Interviewer: Which surface does the binder cover? The target is a pomegranate pentatricopeptide repeat protein, annotated as At2g20710, mitochondrial-like.

Target sequence: MDALMQEMKERDCKWDNYTYNTRLNAYTLASDIEGMEKLLWKMEADPSIKMDWNSYVVAANGYLKSGQLEKALATMKKAEKLSNIKNWKRTSEILLTMYGQLGSKDELSQQWNVYKQKGKFDNTTYLAMITSLVRLDDIAGAKKIVEEWECGKIFYDGGIPRFLIGAYCKKGSCDEAEAYVKKTC

Starting binder: SLRAWAESQFPQQLKDFLKDLKDDDDDDDDDDDDDDDDDKKQDLFLYIQILKNRYEVMMDVADQ

In silico complex, binder last:
């Protein structure tokens, strides 16, 4: 394996990050976290390979799927440092979703505040935050975000408040769900 | 229904992302579009993975 990897590295010395990231993801899909880790470490050690945001998000997702939440969080923080400001909306939605999956409420809240400073909210942005809060079982937090969405007068989607109601009911808080419906109707 | 709404979110959000990705293409630099295309393919791949996870939360709530 190592001799084969060295020969491939010499032949692929001009491969871009897309090729390396695809290989990282292949290890993740095969549930081979050890292979993914070995490749990630070699990529980090090789100065000719420029690690990017995608490299670290793919690796973080691999750690997440294998249940290694501490490594996933550390890797996601590396990804965040490399995020592309030009694509801040896409980057922020990925960060909001990943931190929700990681159970990282503090990082989720920090990223939401950063995203609010950039200012271009749409329904997908709110849904990324709302679903992450529901994943964290923070239905009260999700309610506050739905209220912010309502006050923002963005394109109305009645599914958003219905989703919040469903989340209350799943938690066994149907009385709170009914109170919310009465308030918003 | 909530289930029908949740089921519609995956294709709708993917469509919106693809449109947003195309608009960035029109606004960016002109010279090295091939390298930018590979970056955008990576963004699409990652967004699909994130969208699957978001959709799972939505369907879990909707399947009450």
């Amino acid at each position: 394996m190592d001799a084969l990897m060295q020969e491939m590295k010499e032949r692929d010395c001009k491969w871009d990050n897309y090729t390396y990231n695809t290989r990282l993801n292949a290890y993740t899909l095969a549930s081979d976290i050890e292979g993914m880790e070995k490749l990630l470490w070699k990529m980090e050690a090789d100065p000719s390979i420029k690690m990017d945001w995608n490299s670290y998000v793919v690796a973080a997702n691999g750690y997440l799927k294998s249940g290694q939440l501490e490594k996933a969080l550390a890797t996601m923080k590396k990804a965040e440092k490399l995020s592309n400001i030009k694509n801040w909306k896409r980057t922020s939605e990925i960060l909001l979703t990943m931190y929700g999956q990681l159970g990282s409420k503090d990082e989720l809240s920090q990223q939401w505040n950063v995203y609010k400073q950039k200012g271009k909210f749409d329904n997908t942005t709110y849904l990324a935050m709302i679903t992450s809060l529901v994943r964290l079982d923070d239905i009260a937090g999700a309610k506050k975000i739905v209220e912010e969405w309502e006050c923002g007068k963005i394109f109305y989607d009645g599914g958003i408040p219905r989703f919040l109601i469903g989340a209350y009911c799943k938690k066994g808080s149907c009385d709170e769900a009914e109170a919310y419906v009465k308030k918003t109707c | 229904s909530l289930r029908a709404w949740a089921e519609s979110q995956f294709p709708q959000q993917l469509k919106d992302f693809l449109k947003d990705l195309k608009d960035d293409d029109d606004d960016d630099d002109d010279d090295d579009d091939d390298d930018d295309d590979d970056d955008k393919k990576q963004d699409l791949f990652l967004y699909i993975q994130i969208l699957k996870n978001r959709y799972e939360v939505m369907m879990d709530v909707a399947d009450q």

Designer: A long, mostly helical face. The 64-residue minibinder's second helix runs from target Y18 past I94 and T131 to K170, while its first meets target R90, L127 and F163. All structures and binding effects here are computed, not measured. Each variant mutates the incumbent, the best design so far, and replaces it only by ranking better.

Interviewer: What happens with K41V and R54N?

Designer: Binder K41 grazes target Y18, while R54 hydrogen-bonds to target T97 and rests against A128 and T131. The pair gives a predicted loss. V41 has no lasting partner, and binder N54 hydrogen-bonds to target T97 and T131 without arginine's packing. Lost reach may be responsible, though neither mutation appears alone.

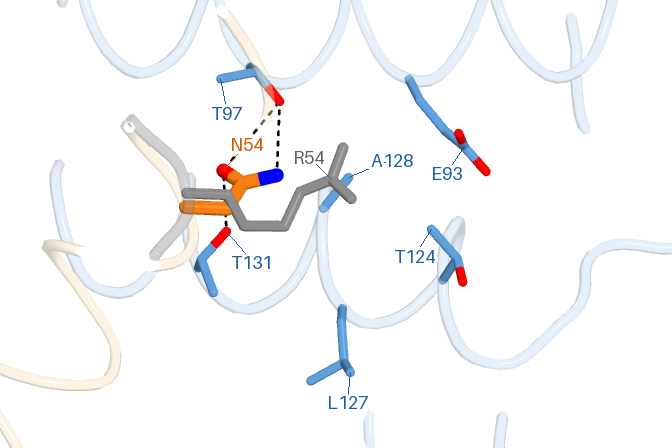
R54N near target T97, A128 and T131, with the old side chain gray, the new one orange and target residues blue. Here and below, any dashes link polar atoms that lie close in one sampled model; the text goes by what most predictions agree on, which may be fewer bonds.

Interviewer: And L46F with D60Y?

Designer: Binder L46 lies against target N54 and V57, and D60 forms a salt bridge with target K170. The ranking hardly moves. F46 adds target V58, Y60 meets K170 through packing and a backbone hydrogen bond, and binder R54 loses its bond to target T97. Gains and losses may cancel.

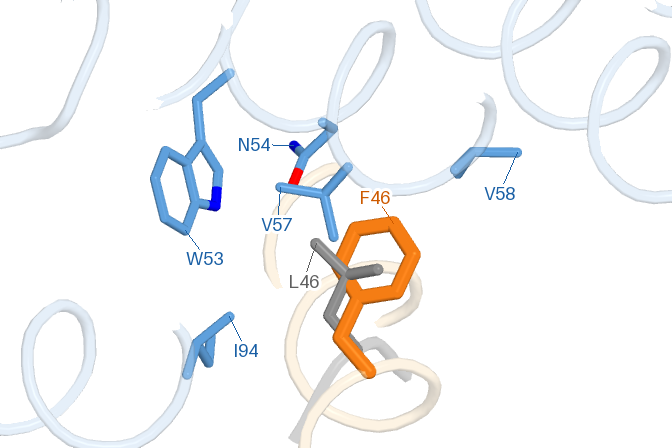
L46F beside target N54, V57 and V58.

Interviewer: What about D16A and Q64D?

Designer: Binder D16, in the first helix, brushes target T124, and terminal Q64 leans on target K170. Both mutations together are predicted to be tolerated. Neither replacement keeps a stable contact, suggesting that these peripheral interactions contribute little.

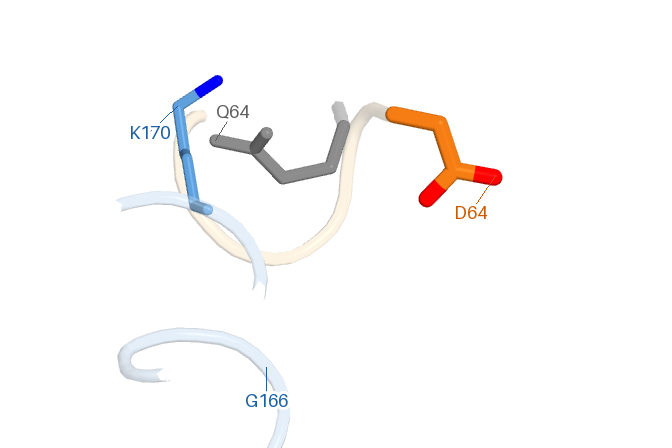
Q64D near target G166 and K170.

Interviewer: How do D20E and R54Y fare?

Designer: Binder D20 only skims target R90, while R54 sits among target T97, A128 and T131. The modelled interface deteriorates sharply. The binder can no longer be placed reliably, so there are no new contacts to interpret. A rigid ring may fit poorly where flexible arginine reaches in, but D20E could contribute.

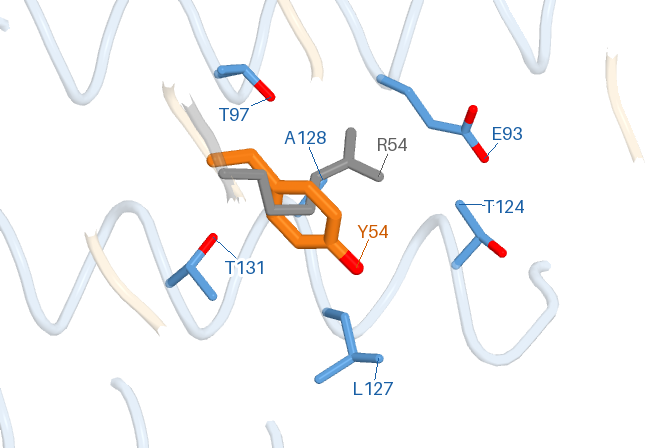
R54Y with target T97, A128 and T131.

Interviewer: What does D39H do?

Designer: Binder D39, in the second helix, sits near the like-charged target D52. Predicted affinity is essentially unchanged. H39 removes that pairing and touches target Y18, so the repulsion apparently costs little. The starting design remains the incumbent.

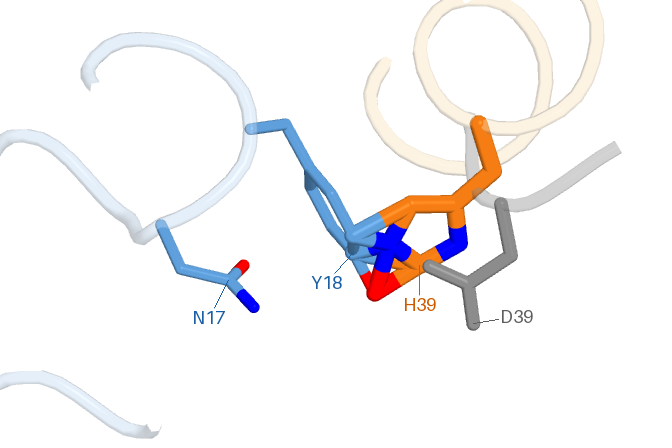
D39H near target N17 and Y18.

Interviewer: And Q42N with D43Q?

Designer: Binder Q42 touches target Y18, N21 and N54, hydrogen-bonding to N21. D43 has only glancing contact with target W53, N54 and R90. This variant is expected to enhance affinity and becomes the incumbent. N42 touches target N21 and hydrogen-bonds to T22, while Q43 lies against target N54 and hydrogen-bonds to R90. Glutamine's longer reach may suit this polar patch, but the credit belongs to the pair.

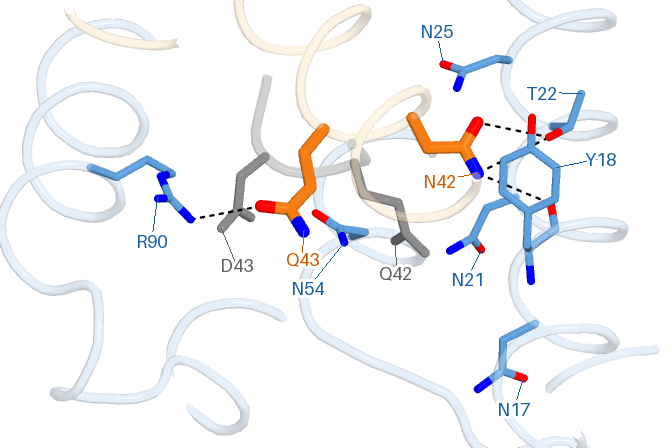
Q42N and D43Q among target N21, T22, N54 and R90.

Interviewer: What about F45M?

Designer: Binder F45, in the second helix, rests on target N25 and L29. The variant ranks about level. M45 contacts target N21 and N25, suggesting that a flexible hydrophobic chain can stand in for the ring.

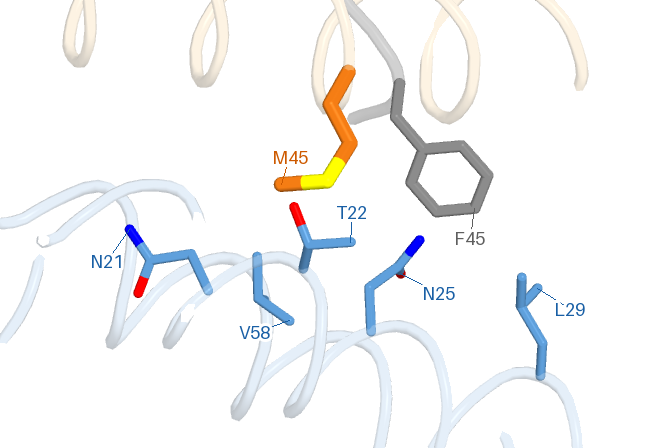
F45M beside target N21, N25 and L29.

Interviewer: How does N53L compare?

Designer: Binder N53 touches target T97 and Q101, midway along the interface. The mutation brings a predicted gain and is carried forward. L53 still touches Q101, and binder L46 picks up target N54. Those contacts hardly explain the gain, but leucine favors helices more than asparagine does and may steady this segment.

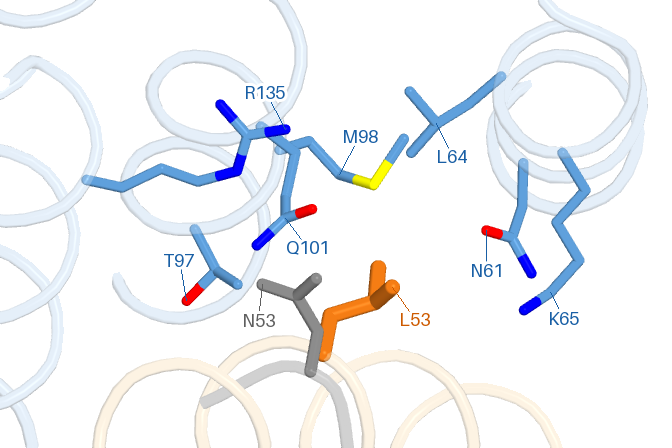
N53L near target T97, M98 and Q101.

Interviewer: And L46S with Q64N?

Designer: Binder L46 now nestles against target N54, V57, V58 and I94, while Q64 hydrogen-bonds to the backbone of target G166 and K170. No clear change is predicted. S46 hydrogen-bonds to target N54 and still touches V57, while N64 merely rests on K170. The terminal hydrogen bonds seem dispensable.

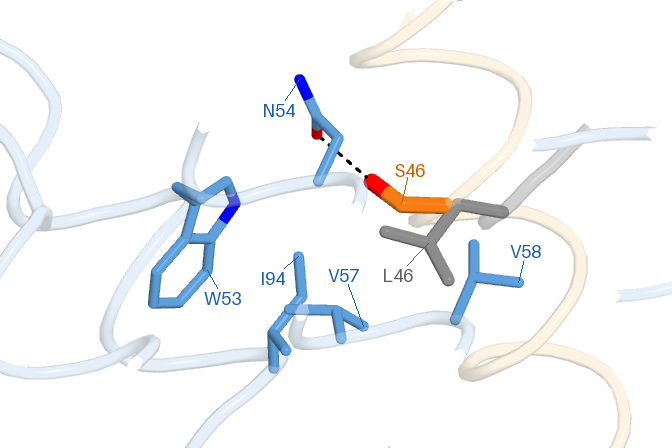
L46S with target N54, V57, V58 and I94.

Interviewer: What about L46S alone?

Designer: It replaces the same leucine against target N54, V57, V58 and I94, and is predicted to be tolerated. Serine gives up V58 and I94 but bonds to N54, perhaps in compensation. This partly polar site seems to accept quite different side chains.

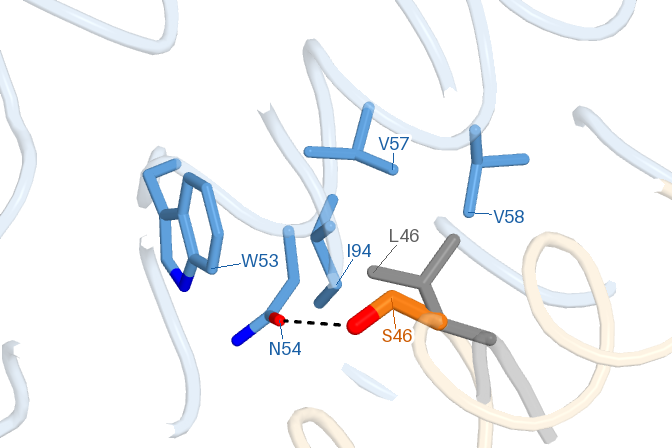
L46S near target N54 and V57.

Interviewer: What does K40M do?

Designer: Binder K40, in the second helix, has no consistent target partner. The modelled interface is unaffected. Methionine finds no partner either, so it probably has no target surface to bury.

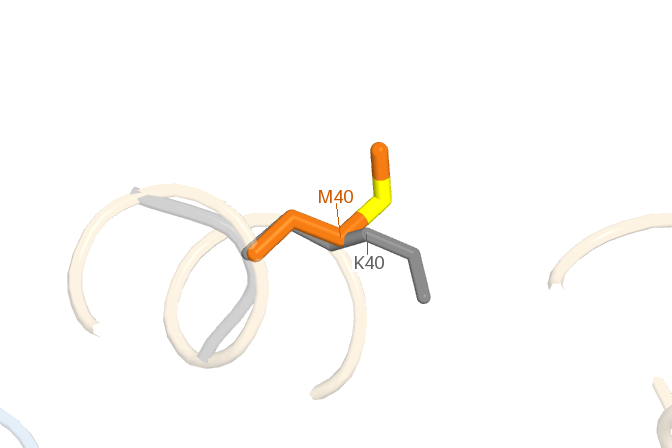
K40M, with no target residue close enough to draw.

Interviewer: And F45L with M58L?

Designer: Binder F45 touches target N25, and M58 lies against target T131 and F163. The pair ranks alongside the incumbent. L45 reaches target Y18, N21 and N25, while L58 keeps methionine's partners, as might be expected of a similarly sized hydrophobic residue.

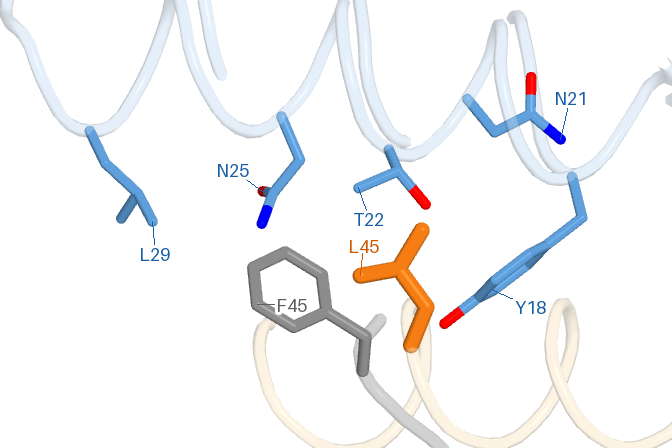
F45L beside target Y18, N21 and N25.

Interviewer: How do W5F and L53A fare?

Designer: Binder W5, in the first helix, fits among target L127, D157, G159, I160 and F163, hydrogen-bonding to D157. L53 touches target Q101. The combination is predicted to be damaging and is dropped. F5 lacks tryptophan's ring NH and loses both that bond and the F163 contact. A53 keeps Q101 and gains a backbone hydrogen bond with target R135. Alanine also favors helices, so the lost tryptophan or leucine's lost bulk could be responsible.

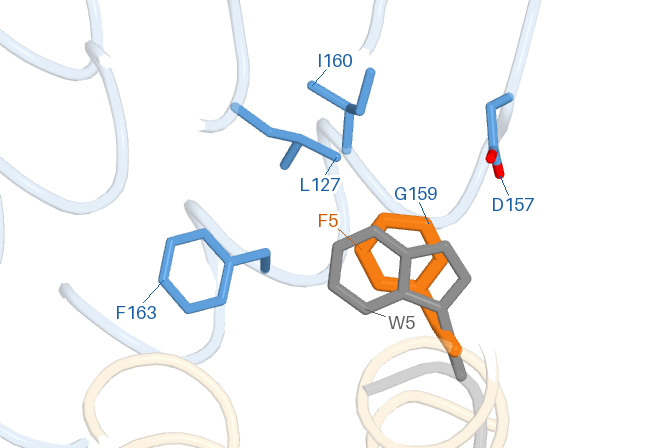
W5F among target L127, D157, I160 and F163.

Interviewer: What about F45M with L46S?

Designer: Binder F45 meets target N25, and L46 covers target N54, V57, V58 and I94. Together the mutations are predicted to be neutral. M45 spreads across target Y18, N21, T22 and N25, and S46 again bonds to target N54. The added polar contacts may simply offset lost hydrophobic ones.

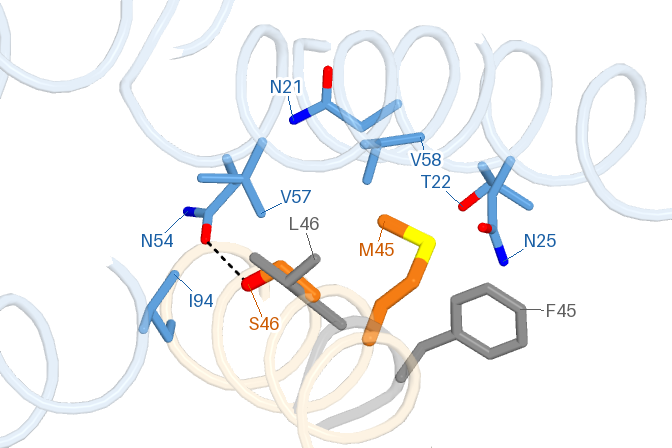
F45M and L46S near target N21, N25, N54 and V57.

Interviewer: And F45M alone, on this incumbent?

Designer: It removes the ring lying on target N25, with neither a predicted gain nor a loss. M45 touches target N21, T22 and N25, while binder Y47 loses its hydrogen bond to target E93. Position 45 seems indifferent among the hydrophobic residues tried.

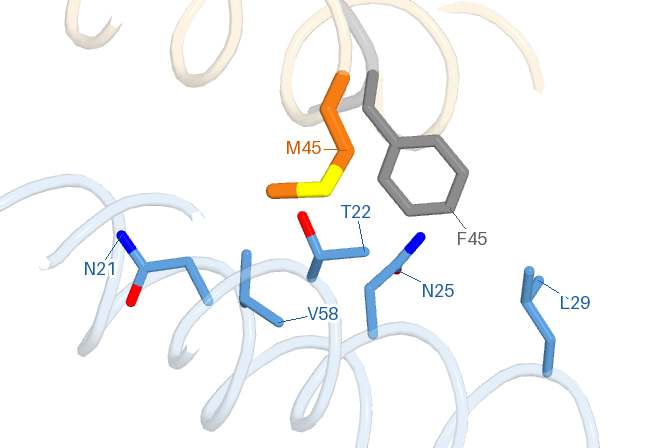
F45M near target N21, T22 and N25.

Interviewer: Which design ranks best overall?

Designer: The one carrying Q42N, D43Q and N53L. It ranks far better than the start, with a confidently predicted interface.

Final binder: SLRAWAESQFPQQLKDFLKDLKDDDDDDDDDDDDDDDDDKKNQLFLYIQILKLRYEVMMDVADQ

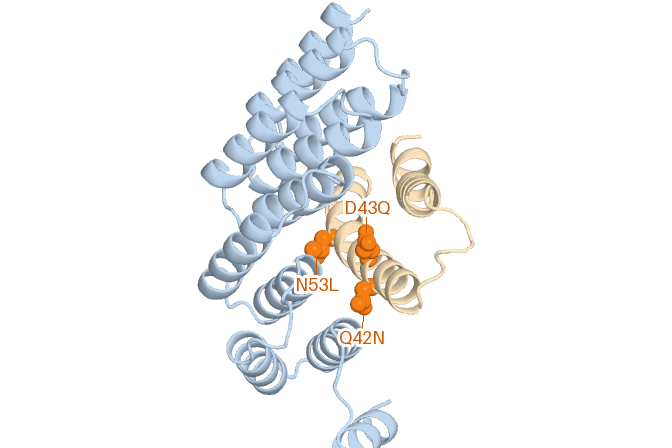
The final complex, with the target pale blue, the binder pale orange and side chains differing from the start as orange spheres.

Interviewer: So what does this target want from a binder?

Designer: The predictions favor hydrophobic coverage interspersed with well-placed polar groups. Binder W5, M58 and V61 gather around target F163, and I50 covers target I94 and M98, although I50 and V61 are never varied. Binder R54 reaches target T97 and the backbone of E93, while D20 and D24 pair with target R90. The preferred substitutions are neutral amides, asparagine at binder 42 with glutamine at 43, and leucine at 53 beside target Q101.

Binder positions 39, 40, 45, 46, 60 and 64 look permissive, and extra contacts there bring no clear predicted benefit. The predictions argue against replacing binder R54, or shrinking W5 and L53 together, though that evidence comes entirely from paired mutations.